Side-chain changes in a minibinder for a CheW-like domain

Our starting design is a 64-residue minibinder that rests its second and third helices against the target, a CheW-like domain-containing protein from Bacillota. All structures and outcomes here are computed, and real binding may differ.

Target: MQSTKQAVFALGDREYGFDIMDVNTIEKVIPILPVANIPKNFKGIIQLRGETIPVYSLRRKFGLPDIPADDNTRYIIAKTQGMLVAYEVDQMKEIVELEQDQMNEFPVILKNLNTSYVKFVSNVGGRLILALDQNNIMAQEEEDRIKSEMGIVRNRMNQEA

Starting design: NEEELRKLARKRIKEIAKKYGVEYSDEEIEKLVDWLIKIMPSGGEANKARLMKVIDLFEYLVQQ

The predicted pose of the binder on its target:
Amino acid sequence: MQSTKQAVFALGDREYGFDIMDVNTIEKVIPILPVANIPKNFKGIIQLRGETIPVYSLRRKFGLPDIPADDNTRYIIAKTQGMLVAYEVDQMKEIVELEQDQMNEFPVILKNLNTSYVKFVSNVGGRLILALDQNNIMAQEEEDRIKSEMGIVRNRMNQEA
Amino acid sequence: NEEELRKLARKRIKEIAKKYGVEYSDEEIEKLVDWLIKIMPSGGEANKARLMKVIDLFEYLVQQ
């Protein structure tokens, strides 16, 4: 890849990026509806323009405590394994265009840990940005369970309409 | 200088590895040092302070 544009966001004191080509939209928070029996990193669902979308907490994924949503909180809507997922982040920053020499691939030695979802690290004006692979954030068990529960939720909503 | 930065990076990598129960060979440690030096921010801060930033990131990644 010659260059990439990263949608940069914050979780606590660290900055991360998703490739903008993988982002469908970025939304302000809307009420989360609870769902029983979903994996712990999911907070529930949202209704957005006729779509029912599960909300995934990146704070929980990365071992950070939950915080209340505020005016900076955003949902990054991205298609993950054929399903729309709303990734909750503390704050969106800017879109950054990175050249190939700024994409410092994560060393193979470290990819055997719980870091398979980090594609590379970039240094942008003294800021260290972790570029994430959204397709590797969710564990397979999480994906299977949420797909099953979303089927149940959507069926119930159709019956109540 | 760079040699002092590399010594510091090796020490911190070994300390972090011990803290989290990870084993790295000497060759792996040198590759990690090379990577940390490569991603260091450039700028007006002292090189040691900039290295500490990337070491903090490394520890965060190992902790995950």

From the binder's second helix, Glu28 and Leu32 meet the target's Ile109, Trp35 lies against its Phe106, Pro107 and Val121, and Ile39 reaches its Asn104 and Asn123. From the third helix, Leu57 covers the target's strand residues Val121, Leu128 and Leu130, while Leu61 meets its Phe106 and Thr115. Every change is made in the binder and judged against the baseline, the best design so far.

1. Q: Would asparagine in place of Trp35, threonine in place of Lys53 and aspartate in place of Leu57 be preferred over the baseline? A: No, the baseline is predicted to bind far better. The model finds no reliable placement for this design. Lys53 only grazes the target, but Trp35 and Leu57 cover its hydrophobic patch around Val121. Small polar replacements probably suit that patch poorly, though the changes cannot be separated.

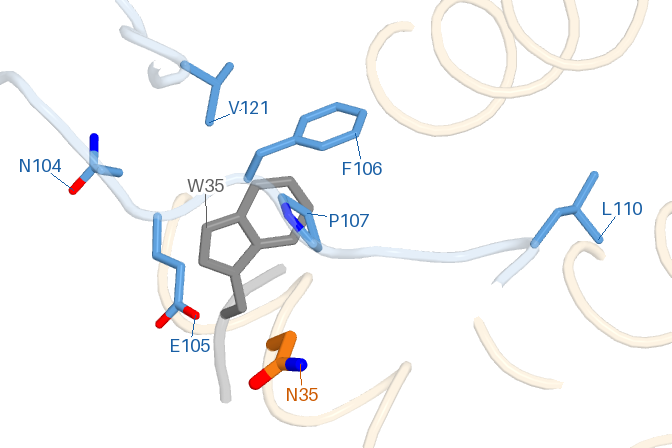
Asparagine in place of Trp35 near the target's Phe106, Pro107 and Val121, with the old side chain gray, the new one orange and target residues blue. These views use one predicted model apiece and draw its polar contacts as dashes; the description keeps to bonds found in a majority of the models.

2. Q: Suppose we put valine in place of Trp35 and methionine in place of Ile39. Is that an upgrade? A: No, a predicted downgrade. Valine keeps the target's Pro107 but loses Phe106, Val121 and the hydrogen bond to the Glu105 backbone. Met39 reaches Phe106 and Val121, yet apparently cannot make up for the missing ring.

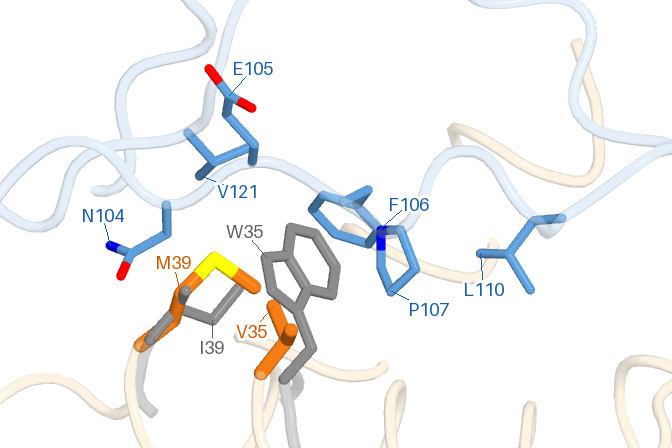
Valine in place of Trp35 and methionine in place of Ile39, with the target's Asn104, Phe106, Pro107 and Val121.

3. Q: Is it bad news to put methionine in place of Glu28, tyrosine in place of Leu32 and asparagine in place of Ile39? A: Yes, predicted binding suffers. Together the original residues span the target from Ile109 to Asn123, and the new design's position is uncertain. Crowding at 32 or added polarity at 39 could be responsible.

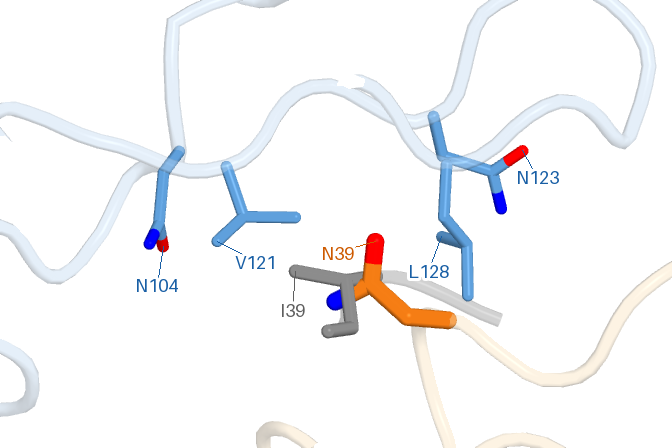
Asparagine in place of Ile39, with the target's Asn104, Val121 and Asn123.

4. Q: Would histidine in place of Pro41 and aspartate in place of Leu57 be preferred? A: No, the baseline is expected to bind better. Pro41 rests on the target's Gly126, and Leu57 on its hydrophobic strands. As in the first design with Asp57, no dependable pose emerges. Burying a charge is costly, so aspartate is the likelier cause, though it is not tested alone.

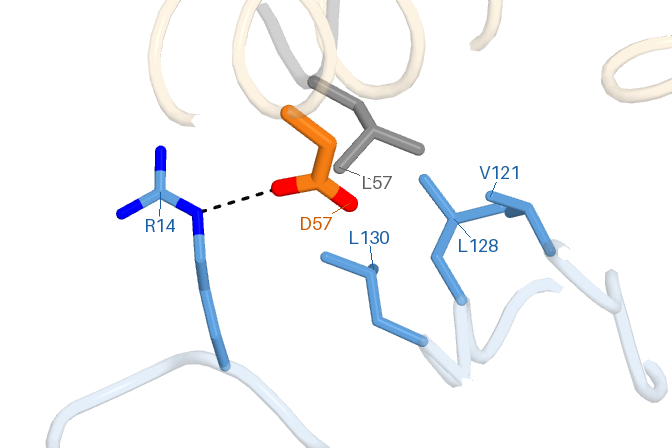
Aspartate in place of Leu57, with the target's Val121, Leu128 and Leu130.

5. Q: Suppose we put glutamine in place of Met52. Is that an upgrade? A: No, the prediction is more of a wash. Neither side chain at this third-helix position keeps steady contact with the target, which probably explains the tolerance. The baseline stays.

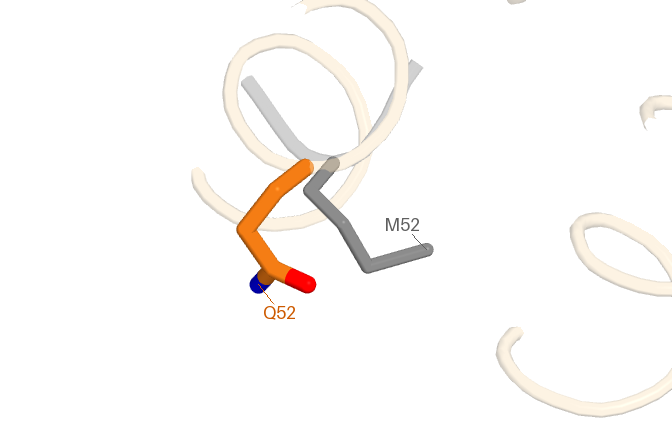
Glutamine in place of Met52, with no target residue near enough to draw.

6. Q: Is glutamine in place of Ser42 bad news? A: No, the predicted effect is about neutral. Both polar side chains merely brush the target's Asn123 from the second helix, so the extra length seems to add nothing. We keep serine.

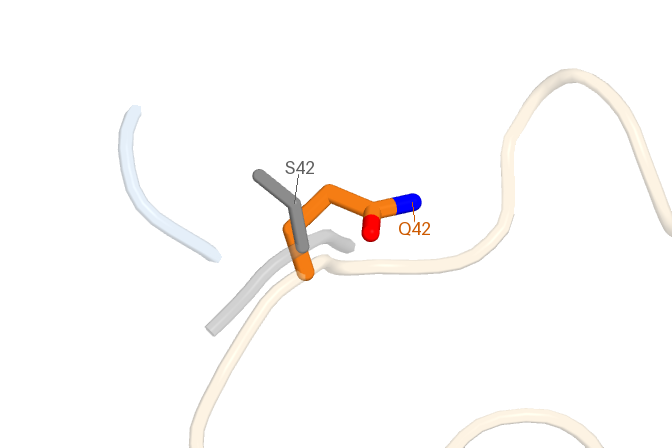
Glutamine in place of Ser42, with no target residue near enough to draw.

7. Q: Would lysine in place of Leu32 and serine in place of Lys53 be preferred? A: No, the baseline is predicted to bind far better. The model cannot settle on a pose. Leu32 nestles against the target's Ile109 and Leu110, while Lys53 is peripheral, so a charge on that nonpolar surface is the more plausible problem.

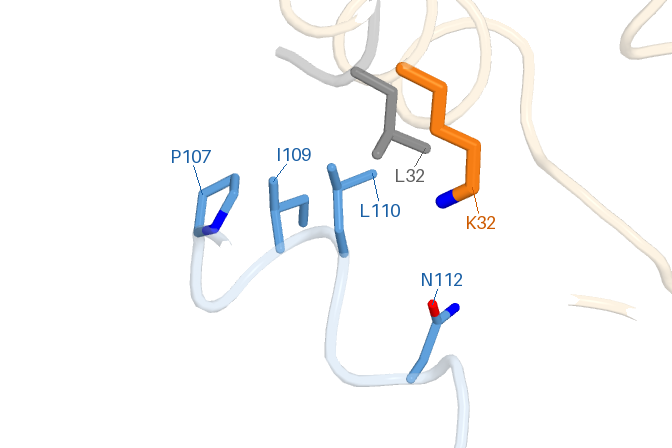
Lysine in place of Leu32, with the target's Pro107, Ile109 and Leu110.

8. Q: Suppose we put tryptophan in place of Glu28 and serine in place of Met40. Is that an upgrade? A: No, computed binding is about level. Trp28 extends glutamate's contact with the target's Ile109 to Leu110 and Leu113, and hydrogen-bonds to Asn112 and the Ile109 backbone. However, position 40 loses its backbone hydrogen bond to the target's Asn123, and the binder's Phe58 leaves Leu110. Gains and losses may cancel, and neither change is kept.

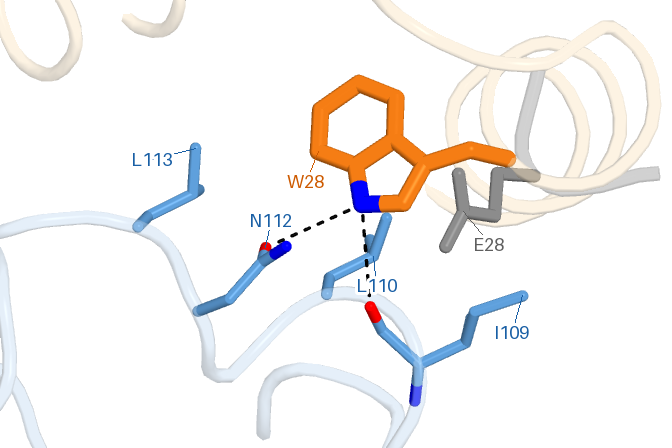
Tryptophan in place of Glu28, with the target's Ile109, Leu110, Asn112 and Leu113.

9. Q: Is it bad news to put aspartate in place of Glu28 and tyrosine in place of Leu61? A: Yes, binding is expected to suffer. No trustworthy pose shows us why. Aspartate has less reach toward the target's Ile109, and tyrosine may be too bulky for leucine's place between the target's Phe106 and Thr115.

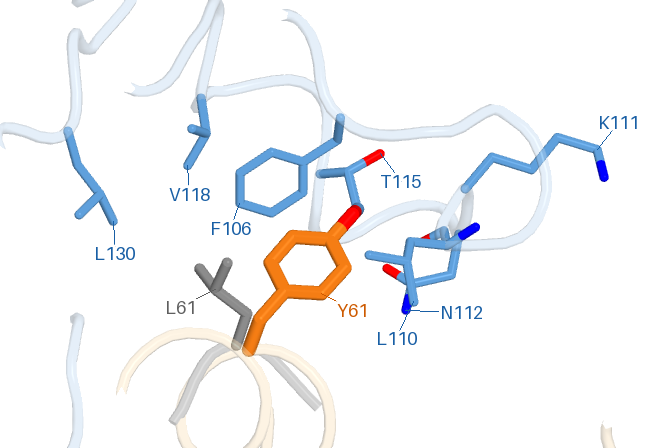
Tyrosine in place of Leu61, with the target's Phe106, Thr115 and Leu130.

10. Q: Would asparagine in place of Asp56 and phenylalanine in place of Leu61 be preferred? A: No, the prediction favors the baseline. The binder's placement is again uncertain. Asp56 bonds to the target's Arg14 through its backbone, which asparagine could also do, although the negative charge is gone. A second setback with a ring at 61 suggests that shape matters there.

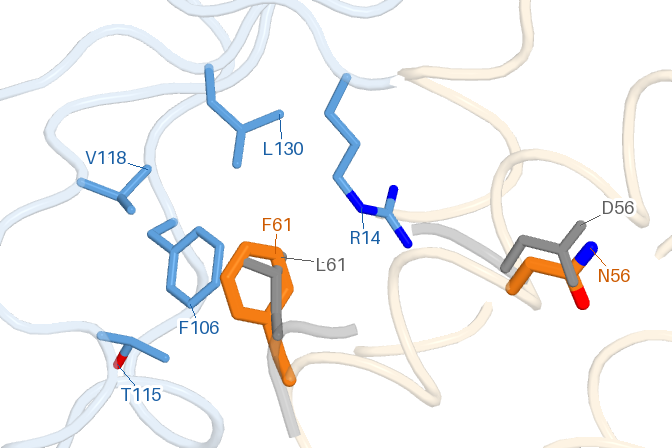
Asparagine in place of Asp56 and phenylalanine in place of Leu61, with the target's Arg14, Phe106 and Thr115.

11. Q: Suppose we put glutamine in place of Glu30, asparagine in place of Lys38 and leucine in place of Met40. Is that an upgrade? A: Yes, a predicted upgrade. Along this second helix, position 30 stays clear of the target, 38 still skims its Asn104, and 40 loses the backbone bond to its Asn123. Meanwhile the binder's Trp35 gains packing and a hydrogen bond with the target's Asn104, so the benefit may be indirect. No single change can take the credit, and all three enter the baseline.

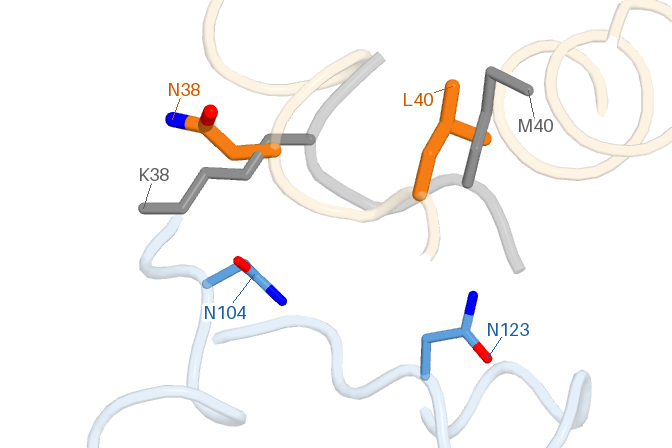
Asparagine in place of Lys38 and leucine in place of Met40, with the target's Asn104 and Asn123.

12. Q: Is tryptophan in place of Tyr24 bad news? A: No, good news: predicted binding rises. In the loop before the second helix, tyrosine sits against the target's Leu110, whereas tryptophan only brushes Ile109 and Leu110. These contacts do not explain the gain, though the larger ring might steady the binder itself. Trp24 joins the baseline.

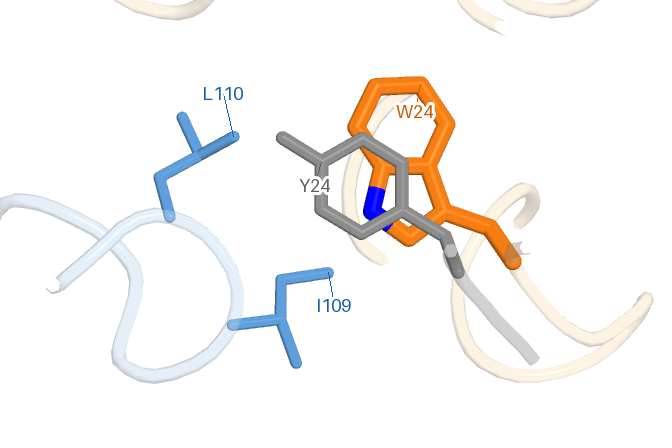
Tryptophan in place of Tyr24, with the target's Ile109 and Leu110.

13. Q: Would arginine in place of Glu28 and arginine in place of Leu61 be preferred? A: No, the baseline is expected to bind far better. This design has no convincing pose. Glu28 touches the target's Ile109, and Leu61 now lies against its Phe106 and Leu130, a nonpolar site where a long, charged side chain probably fits badly.

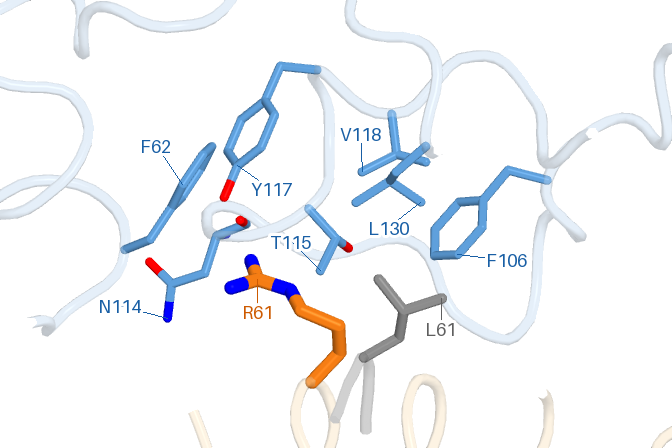
Arginine in place of Leu61, laid onto the baseline's pose, with the target's Phe106, Thr115 and Leu130.

14. Q: Suppose we put histidine in place of Gln64. Is that an upgrade? A: No, a large predicted downgrade. The binder's last residue gives up its backbone hydrogen bond to the target's Asn114 and its contact with Thr115. Histidine instead lies against the target's Phe62 and bonds to that residue's backbone. As this is the only change, glutamine's original anchoring appears valuable.

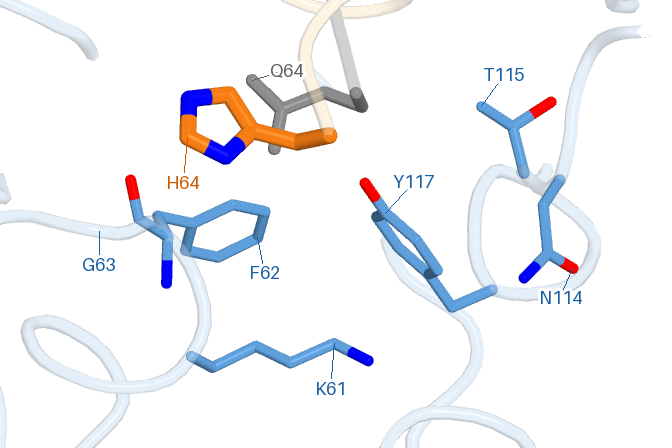
Histidine in place of Gln64, with the target's Phe62, Asn114 and Thr115.

15. Q: Is it bad news to put arginine in place of Glu15 and lysine in place of Pro41? A: No, good news: predicted binding rises greatly. Neither new side chain holds steady contact with the target, and position 15 lies in the first helix. Yet the binder's Leu40 gains a backbone hydrogen bond to the target's Asn123, and its Ser42 bonds to Asn104. Removing a rigid proline may let this stretch settle, or the added positive charge may help. Both changes enter the baseline.

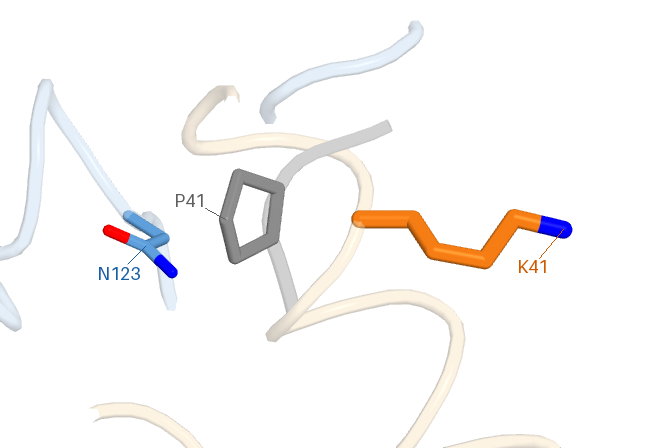
Lysine in place of Pro41, with the target's Asn123.

16. Q: Would methionine in place of Trp24 be preferred? A: No, the baseline is predicted to bind better. Methionine makes firmer contact with the target's Ile109, but the hydrogen bonds from the binder's Leu40 and Ser42 disappear. Like tyrosine, it trails tryptophan despite touching the target more, which suggests an indirect role for the large ring.

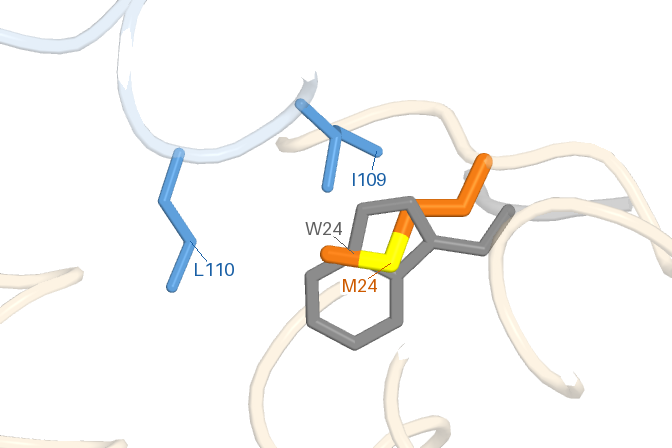
Methionine in place of Trp24, with the target's Ile109 and Leu110.

17. Q: Suppose we put serine in place of Glu28, valine in place of Ile39 and glutamate in place of Leu61. Is that an upgrade? A: No, a large computed downgrade. Ser28 scarcely reaches the target's Ile109, and Val39 loses its Val121. Glu61 still meets the target's Phe106 and Leu130, but presses a charge against them. All three changes may contribute.

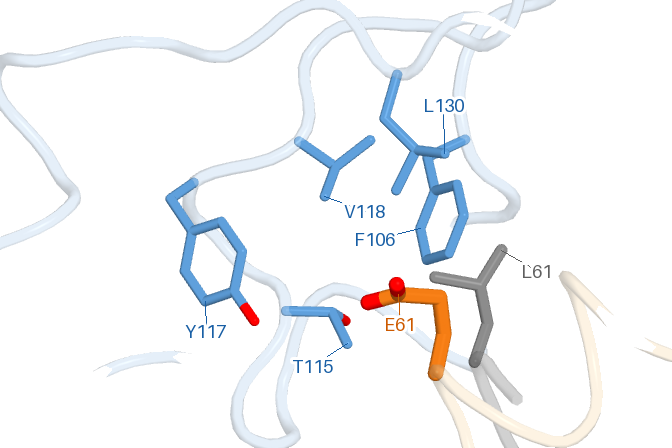
Glutamate in place of Leu61, with the target's Phe106 and Leu130.

The best overall is design 15, which carries Arg15, Trp24, Gln30, Asn38, Leu40 and Lys41. It has a confidently modelled interface and is predicted to bind far better than the start.

Final design: NEEELRKLARKRIKRIAKKYGVEWSDEEIQKLVDWLINILKSGGEANKARLMKVIDLFEYLVQQ

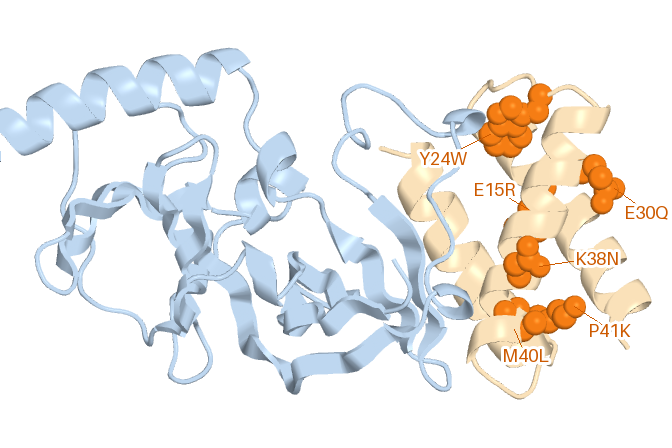
The final complex, with the target pale blue, the binder pale orange and side chains that differ from the start as orange spheres.

What does this target want? The predictions favor a hydrophobic core on the binder: Leu32 against the target's Ile109 and Leu110, Trp35 across Phe106 and Pro107, Ile39 and Leu57 on Val121, and Leu61 against Phe106 and Leu130. Around it, they favor hydrogen bonds from the binder's Trp35 to the target's Asn104 and Glu105 backbone, from the backbone at 39 and 40 to Asn123, from Ser42 to Asn104, and from Gln64 to Asn114. The gains come from changes outside the core, including tryptophan at 24 and the pairing of Arg15 with Lys41.

The predictions argue against histidine at 64 and, on the evidence of combined changes, against charges at 32, 57 or 61, small side chains at 35 and aromatic rings at 61.